# Mutating a nanobody against a GNAT-family acetyltransferase

Target, a GNAT-family acetyltransferase from Bacillota: MNIQQWNTSLLAHESFVAVEGNKIVGFGDIDKTGYLDRLYVHKDAQGKGIATALCEKLENAVATTEIVTHASITAKPFFEKRGYVMLKEQQVFRKGIALTNYIMEKKK

Starting binder, a nanobody (VHH): DVQLQESGGGLVQAGGSLRLSCAASGSISNFFMMGWWRQAPGKEREFVARIVVRNRTGLADSVKGRFTISIDSAENTLALQMNRLKPEDTAVYYCFAKGDGEYWGQGTQVTVSS

This is the structural model for those sequences.
């Protein structure tokens, strides 16, 4: 598993990719305000600690004292194990469909 | 289509106080995070304070104990109370908000003279 920096601009997201061999198997980004925007692991590469490794890079890439993210129902347990706490459960409506997500925060 | 407008900047003596306000064109309840960044001449923009879900605050170490961030729901504004100001607090202060997108104000100048 190899984690590589994708973007380091101070006005843009800090981005990292996870690579196995010559394939990208995961991706994450965080902005300078401490908002972890995306975290994706290819389903064929799940269960290998890739999301954990990406989060370590993302959380350490910003100077804020806290990290904030939106988590799906399925992602919530992962973030809880990483020390995130749920601040709010909410419904987001996309094309008339209600989707539950959670605003979660980790103090660094 | 969301617009943020800062106000309350100005010139103040060291040791003094200022209160910055940030008005939003839409309801601030639509943002899960709001905050303040600042940029001094010749320096990069730096984090000052943020508030998440209207009550979870975070402040930069350099301003802890001196600055307070809050939301006034009745006025639909974000505020930054700045006390015991120092010359190194001199900067343009920018309001930001995150919801369905990321929004920034135009900035307000704060100048602290010794």
């Amino acid at each position: 598993m190899n984690i590589q920096q994708w973007n380091t601009s101070l006005l843009a997201h800090e981005s990292f990719v996870a690579v196995e061999g010559n394939k990208i198997v995961g991706f994450g980004d965080i902005d300078k305000t401490g908002y972890l925007d995306r975290l994706y692991v290819h389903k064929d590469a799940q269960g290998k600690g890739i999301a954990t490794a990406l989060c370590e890079k993302l959380e350490n890439a910003v100077a804020t004292t806290e990290i904030v993210t939106h988590a799906s129902i399925t992602a919530k347990p992962f973030f809880e194990k990483r020390g995130y706490v749920m601040l709010k459960e909410q419904q987001v409506f996309r094309k008339g469909i209600a989707l539950t997500n959670y605003i979660m925060e980790k103090k660094k | 289509d969301v617009q943020l407008q800062e106000s309350g900047g100005g010139l103040v003596q060291a040791g003094g106080s200022l209160r910055l306000s940030c008005a939003a064109s839409g309801s601030i309840s639509n943002f899960f995070m709001m905050g303040w960044w600042r940029q001094a001449p010749g320096k990069e923009r730096e984090f000052v304070a943020r508030i998440v879900v209207r009550n979870r605050t975070g402040l930069a170490d350099s301003v802890k104990g001196r600055f307070t961030i809050s939301i006034d729901s009745a006025e639909n504004t974000l505020a930054l109370q700045m006390n015991r100001l120092k010359p190194e607090d001199t900067a343009v202060y920018y309001c930001f908000a995150k919801g369905d997108g990321e929004y920034w104000g135009q900035g307000t100048q704060v100048t602290v003279s010794s």

The site spans target loop residues, including Asp31, Lys32, Thr33, Tyr35 and Thr64, and strand residues, including Glu66, Val68, His70, Leu87, Ile103 and Glu105. The nanobody meets it with all three CDRs and with framework residues Trp37 and Phe47. Numbering is sequential along each chain and follows no antibody scheme.

All structures and binding outcomes here come from computation, and none has been measured. Each design mutates the parent, meaning the best design so far, and only an improvement replaces it.

## 1. Gly58Phe

With the parent as the baseline, Gly58Phe lowers predicted affinity for the target. Gly58, in CDR2, only grazes target Glu66. The variant cannot be placed reliably on the target, so its contacts are unknown, but a phenyl ring may need more room than this spot offers.

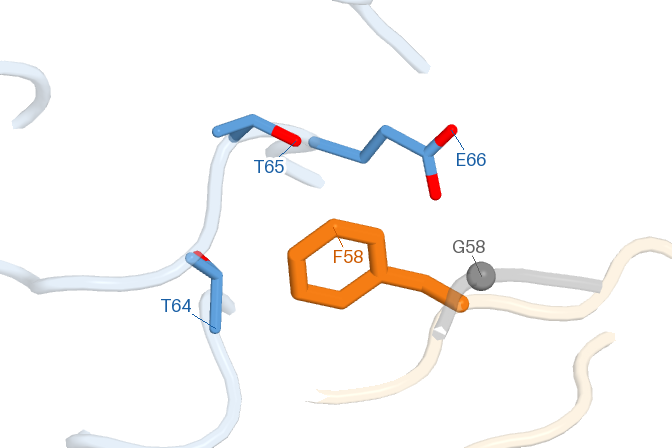
Gly58Phe near target Thr64, Thr65 and Glu66, with the old residue in gray, the new one in orange and target residues in blue. Each close-up shows one of several predicted models, with close polar atoms joined by dashes; the text goes by what most predictions agree on, which may be fewer bonds.

## 2. Arg50Tyr

Carrying Arg50Tyr, the binder forms a weaker predicted interaction than the parent does. Arg50 of CDR2 lies against target Glu66 and forms salt bridges with it and Glu105. No dependable pose emerges with tyrosine, whose neutral ring probably cannot replace the polar contacts of a guanidinium group.

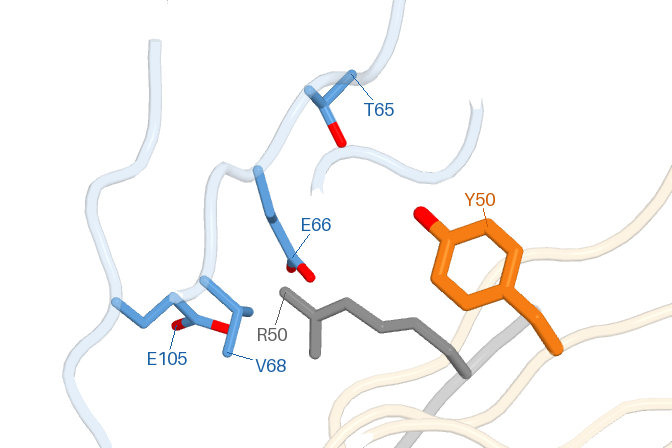
Arg50Tyr with target Thr65, Glu66, Val68 and Glu105.

## 3. Thr57Asp

In the Thr57Asp variant, the modelled interaction is weakened. Thr57, in CDR2, has only marginal contact with target Glu66, and the variant's placement is uncertain. One plausible cause is the addition of negative charge near an acidic part of the target.

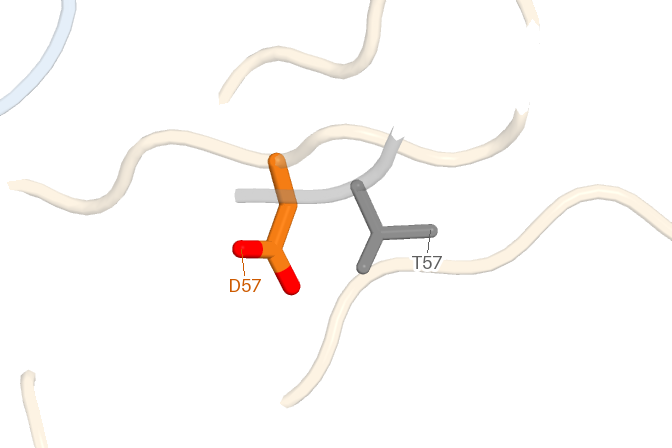
Thr57Asp, with no target residue close enough to draw.

## 4. Phe96Thr

Relative to the parent, Phe96Thr lowers computed affinity. The ring of Phe96, in CDR3, rests on target Thr33. Threonine is shorter and more polar and may leave that surface uncovered, although there is no reliable pose to confirm this.

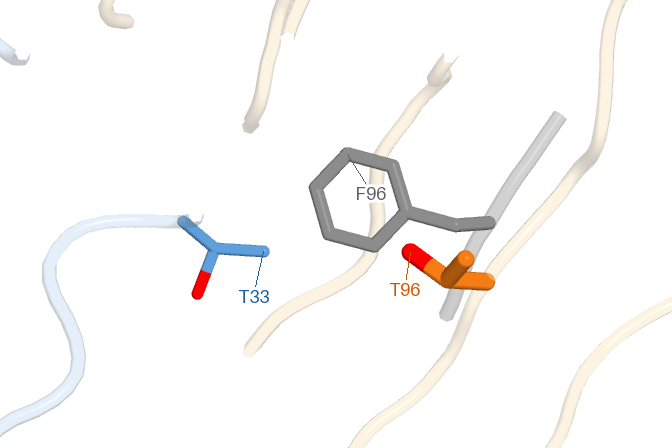
Phe96Thr with target Thr33.

## 5. Leu59Pro

With Leu59Pro, the binder's predicted interaction roughly matches the parent's. Leu59 of CDR2 just brushes target Thr65, and proline makes no lasting contact. Binder Met33 also loses its packing against target Val68. Neither contact seems to contribute much, and with no gain the parent stays.

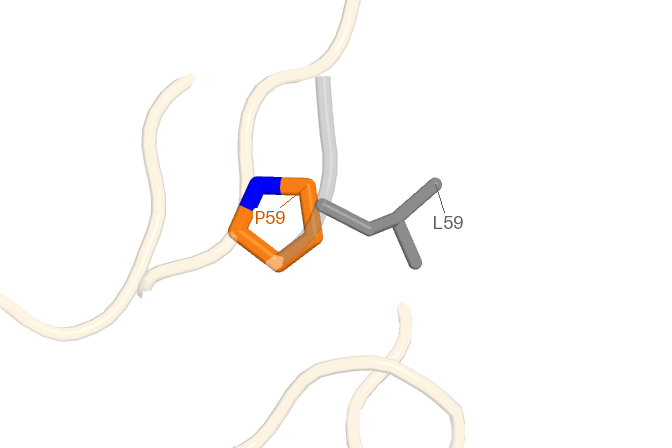
Leu59Pro, with no target residue near enough to be shown.

## 6. Phe32Thr

In the Phe32Thr variant, the predicted interaction is weakened. Phe32, in CDR1, packs against target Tyr35 and His70, whereas the variant has no well-defined binding mode. These target rings likely suit a broad aromatic partner, whose surface a small threonine cannot supply.

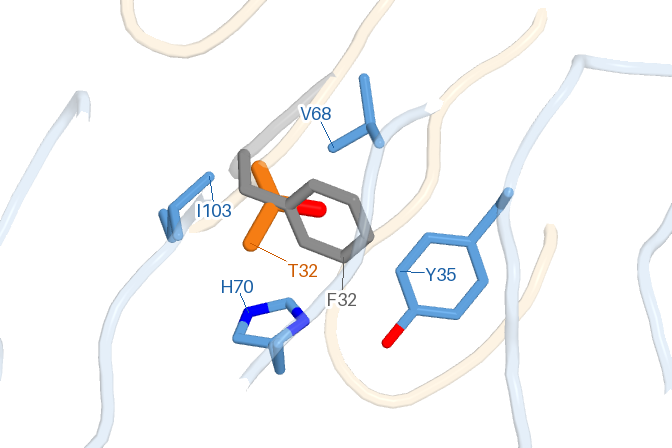
Phe32Thr laid onto the parent's pose, with target Tyr35, Val68, His70 and Ile103.

## 7. Lys98Glu

Against the parent, Lys98Glu lowers expected affinity. Lys98 of CDR3 forms a salt bridge with target Asp31 and leans on target Tyr35. The variant's contacts cannot be assigned, but reversing the charge presumably turns attraction to Asp31 into repulsion, especially as binder Glu102 already sits near that aspartate.

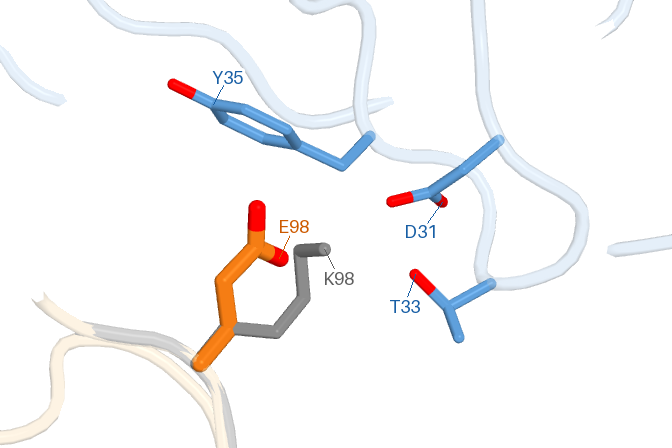
Lys98Glu superimposed on the parent's pose, with target Asp31, Thr33 and Tyr35.

## 8. Arg56Thr

Carrying Arg56Thr, the binder is predicted to interact more weakly than the parent. Arg56, in CDR2, lies on target Leu87 and pairs with target Glu105, while sitting close to the like charge of target Lys107. The threonine variant yields no trustworthy pose. Losing the packing and salt bridge probably costs more than relieving the repulsion returns.

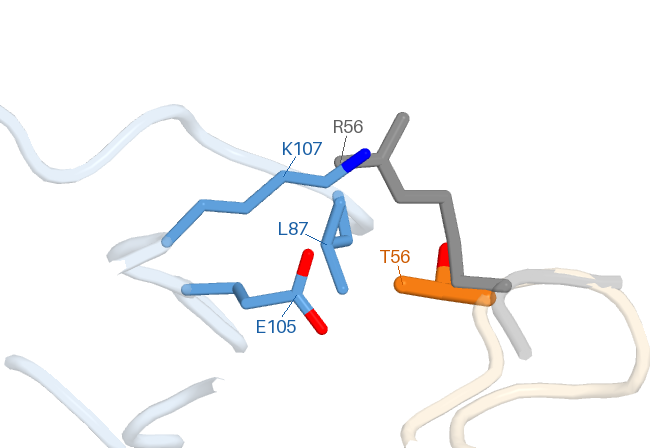
Arg56Thr with target Leu87, Glu105 and Lys107.

## 9. Gly58Ala

In the Gly58Ala variant, the modelled interaction is strengthened. Where glycine only skims target Glu66, alanine packs against target Thr64. Elsewhere, binder Met33 trades target Val68 for Thr33. Binder Arg50 loses its salt bridge to target Glu66, and in this model it hydrogen-bonds to the backbone of target Thr33 and Glu66.

A methyl group appears to fill a gap too small for phenylalanine, and it may also steady the backbone. This design becomes the parent.

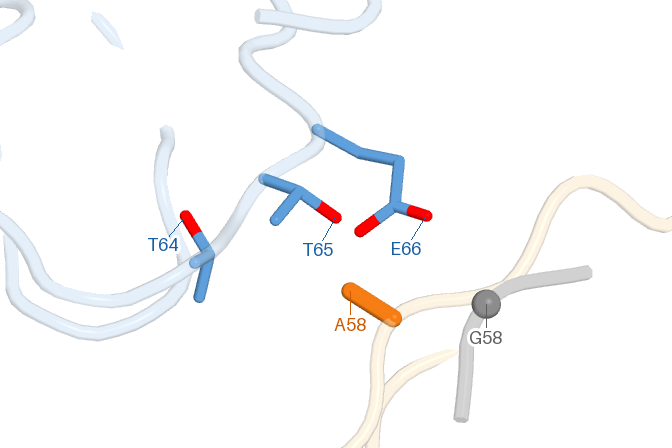
Gly58Ala with target Thr64, Thr65 and Glu66.

## 10. Thr57Tyr/Phe96Ile

With the new parent as the baseline, Thr57Tyr/Phe96Ile sharply lowers predicted affinity. In this parent, Thr57 of CDR2 hardly reaches target Glu66 and Phe96 of CDR3 has no persistent target contact. The variant cannot be placed with confidence. The contacts do not explain so large a loss, and neither mutation can be blamed alone.

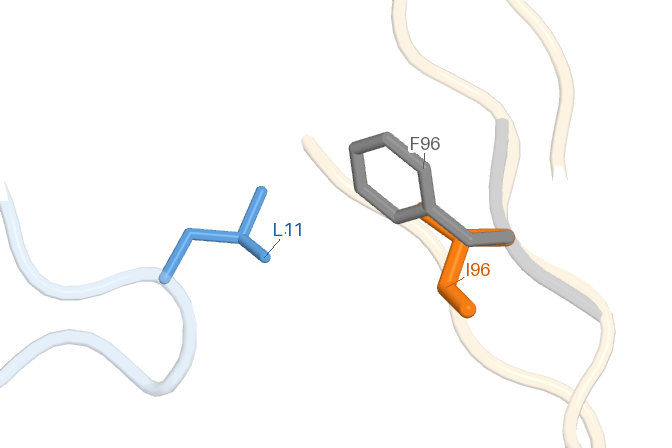
Phe96Ile, with the variant laid onto the parent's pose and target Leu11 drawn.

## 11. Ala58Leu

With Ala58Leu, the binder forms a far weaker computed interaction than the parent. Ala58 sits against target Thr64, and leucine leaves the complex without a settled pose. Together with the phenylalanine result, this suggests a tight size limit at this CDR2 position: a methyl fits, while larger hydrophobic groups crowd the interface.

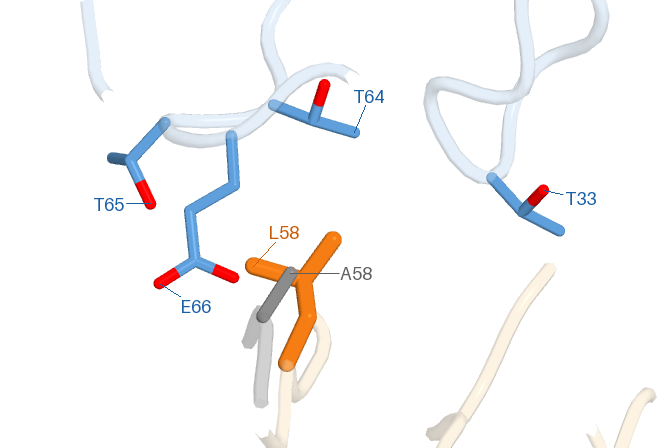
Ala58Leu with target Thr33, Thr64, Thr65 and Glu66.

## 12. Arg50Glu

In the Arg50Glu variant, the predicted interaction is greatly weakened. The parent's Arg50 hydrogen-bonds to the backbone of target Thr33 and Glu66, while the variant's geometry is unresolved. A carboxylate cannot donate hydrogen bonds to backbone carbonyls, and nearby target glutamates would probably repel it.

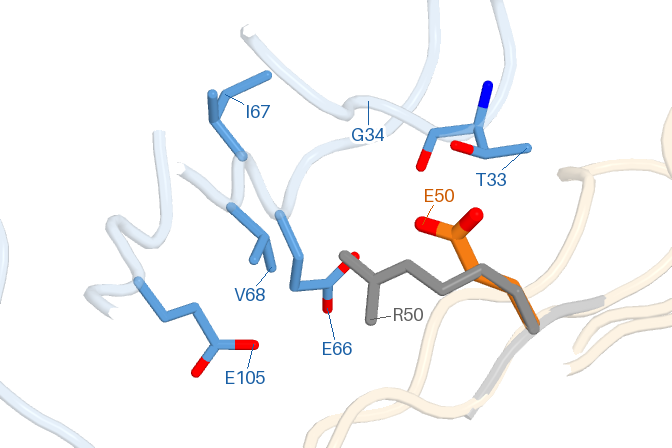
Arg50Glu overlaid on the parent's pose, with target residues including Thr33, Glu66 and Glu105.

## 13. Phe32Tyr/Arg56Asp

Compared with the parent, Phe32Tyr/Arg56Asp greatly lowers modelled affinity. In the parent, Phe32 contacts target Tyr35 and His70, and Arg56 lies along target Leu87 and Glu105, forming a salt bridge with the latter. The variant has no reliable pose. An aspartate facing Glu105 is a reasonable suspect, given the Arg56Thr result, but the effect of the added hydroxyl at binder position 32 is not isolated.

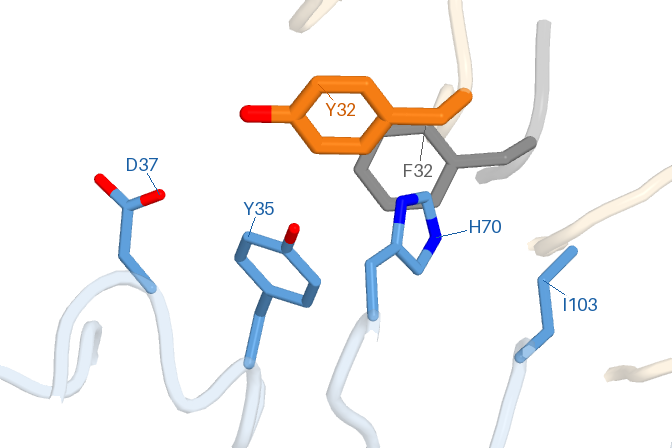
Phe32Tyr with target Tyr35, Asp37, His70 and Ile103.

## 14. Arg56Lys

Carrying Arg56Lys, the binder has a far weaker predicted interaction than the parent. Lysine keeps the positive charge, yet no convincing bound arrangement is found. Arginine's longer reach and flat guanidinium may be what let it pack against target Leu87 and Glu105 while holding the salt bridge to that glutamate.

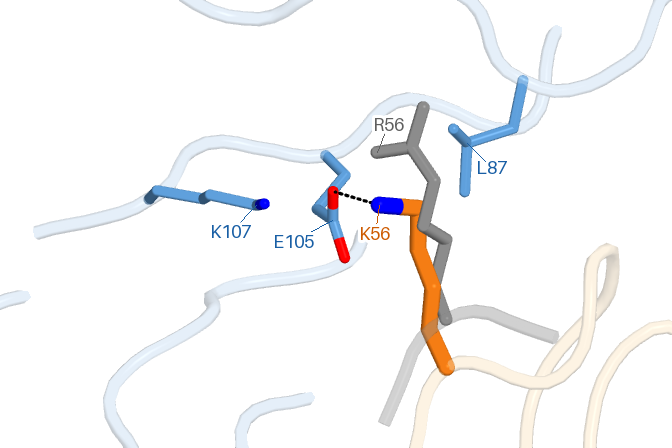
Arg56Lys with target Leu87, Glu105 and Lys107.

## 15. Lys98Arg/Asp100Gln

In the Lys98Arg/Asp100Gln variant, the computed interaction is strengthened. Both mutations lie in CDR3. Arg98 keeps lysine's salt bridge to target Asp31 and adds a hydrogen bond to target Thr33 and packing against target Tyr35. Gln100 hydrogen-bonds to the backbone of target Gln91, where Asp100 has no stable contact. Binder Phe47 also gains target Lys32, while binder Phe32, Met33 and Val53 lose target His70, Thr33 and Ile103, respectively.

Both new side chains offer additional hydrogen-bonding options, so either or both may account for the gain. The pair is carried forward alongside Gly58Ala.

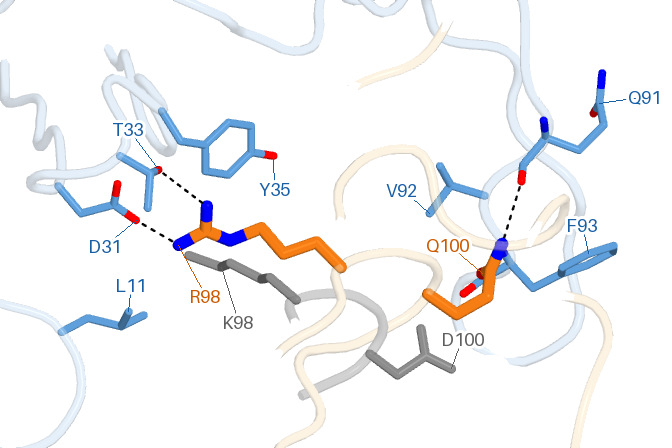
Lys98Arg/Asp100Gln with target residues including Asp31, Thr33, Tyr35 and Gln91.

## 16. Phe96Asn

Against this updated parent, Phe96Asn lowers predicted affinity. Here Phe96 rests on target Thr33, whereas asparagine makes no consistent contact. Binder Arg98 loses its hydrogen bond to target Thr33 and its packing with target Tyr35, and binder Arg56 comes near the like charge of target Lys107. The phenyl ring may both cover Thr33 and help position the neighbouring part of CDR3.

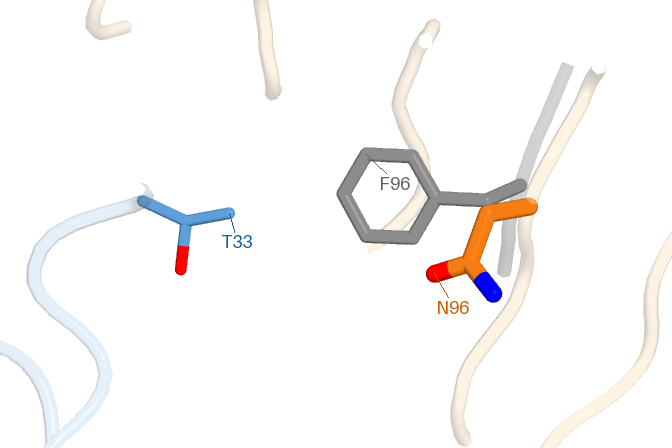
Phe96Asn with target Thr33.

## 17. Arg50Lys

With Arg50Lys, the binder's expected interaction is much weaker than the parent's. Arg50 packs against target Thr33 and hydrogen-bonds to the backbone of both Thr33 and Glu66. The lysine variant cannot be positioned with any certainty. Its single amino group probably cannot span the two target segments as a forked guanidinium does, so charge alone seems insufficient.

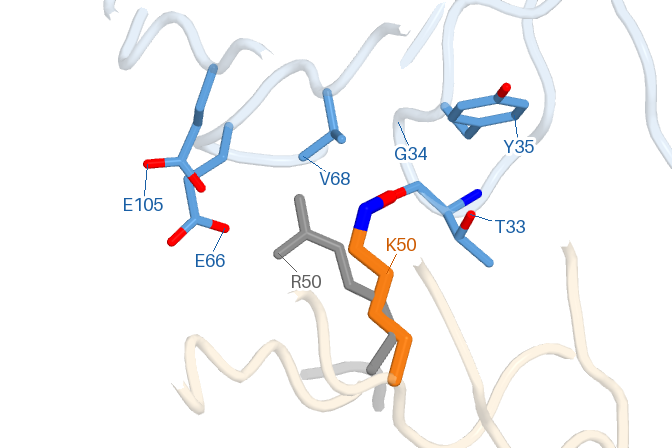
Arg50Lys with target residues including Thr33, Glu66 and Glu105.

## 18. Phe32Trp

In the Phe32Trp variant, the predicted interaction is greatly strengthened. The parent's Phe32 touches target Tyr35 and Ile103, while tryptophan lies against Tyr35 and His70. Binder Met33 shifts from target Tyr35 to Thr33, binder Val53 regains target Ile103, and binder Ala58 adds target Glu66. Binder Val52 and Arg98 lose their packing with target Val68 and Tyr35, respectively.

The larger indole plausibly covers the aromatic patch more fully, consistent with the loss seen for threonine, though the surrounding adjustments may also contribute. This design becomes the parent.

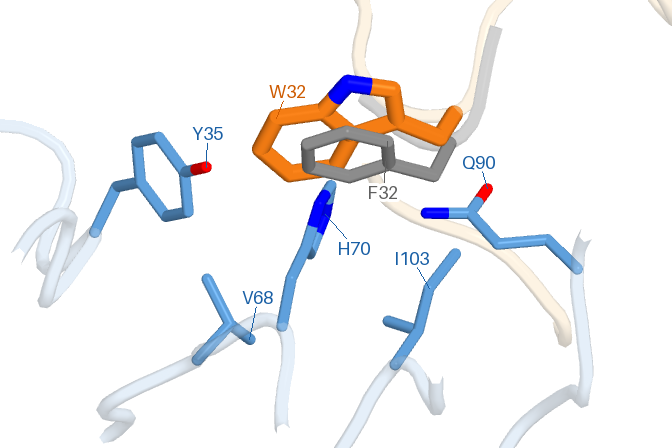
Phe32Trp with target Tyr35, Val68, His70, Gln90 and Ile103.

## 19. Arg50Pro

With the parent as the baseline, Arg50Pro steeply lowers modelled affinity. Proline has no donor to replace Arg50's hydrogen bonds to the backbone of target Thr33 and Glu66, and little reach for packing against Thr33. It may also distort the start of CDR2, but the variant's pose is too uncertain to tell.

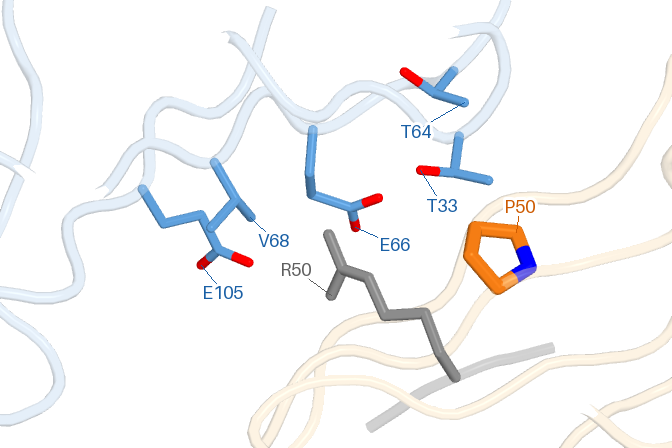
Arg50Pro with target Thr33, Thr64, Glu66, Val68 and Glu105.

## The best design and what the target wants

The best design is that of step 18, which carries Phe32Trp/Gly58Ala/Lys98Arg/Asp100Gln. It is predicted to bind far better than the starting nanobody, and its interface is modelled with confidence.

Its sequence: DVQLQESGGGLVQAGGSLRLSCAASGSISNFWMMGWWRQAPGKEREFVARIVVRNRTALADSVKGRFTISIDSAENTLALQMNRLKPEDTAVYYCFARGQGEYWGQGTQVTVSS

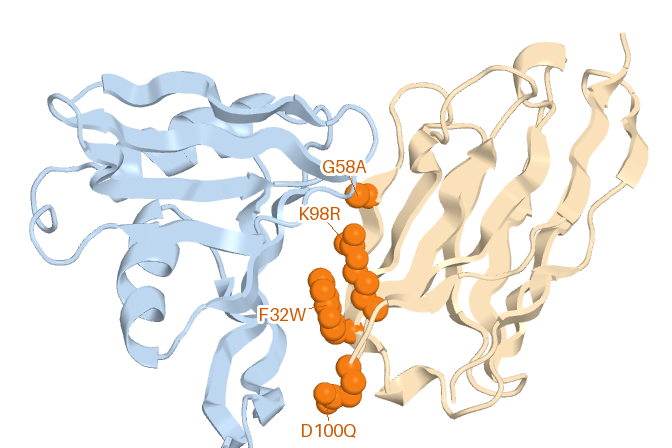
The whole final complex, with the target in pale blue, the binder in pale orange and side chains that differ from the start as orange spheres.

The predictions favor arginine at three binder positions. Arg50 links the backbone of target Thr33 and Glu66, and Arg56 combines packing against target Leu87 with a salt bridge to Glu105. Lysine is a poor substitute at both. Arg98 engages target Asp31 and Thr33, although its advantage over lysine is seen only together with Gln100, whose hydrogen bond is not among the final model's contacts.

For packing, they favor a large aromatic at binder position 32, best of all tryptophan, against target Tyr35 and His70. They also favor phenylalanine at 96 over target Thr33, and a small alanine at 58 against target Thr64 and Glu66. Binder Met33, Trp37, Arg45, Phe47 and Val53 complete the interface, but no mutation tests them.

The modelled results argue against replacing Arg50 or Arg56, putting bulky residues at 58, and using small polar residues at 32 or 96. They also disfavor acidic side chains at 50, 57 or 98, near the target's own carboxylates.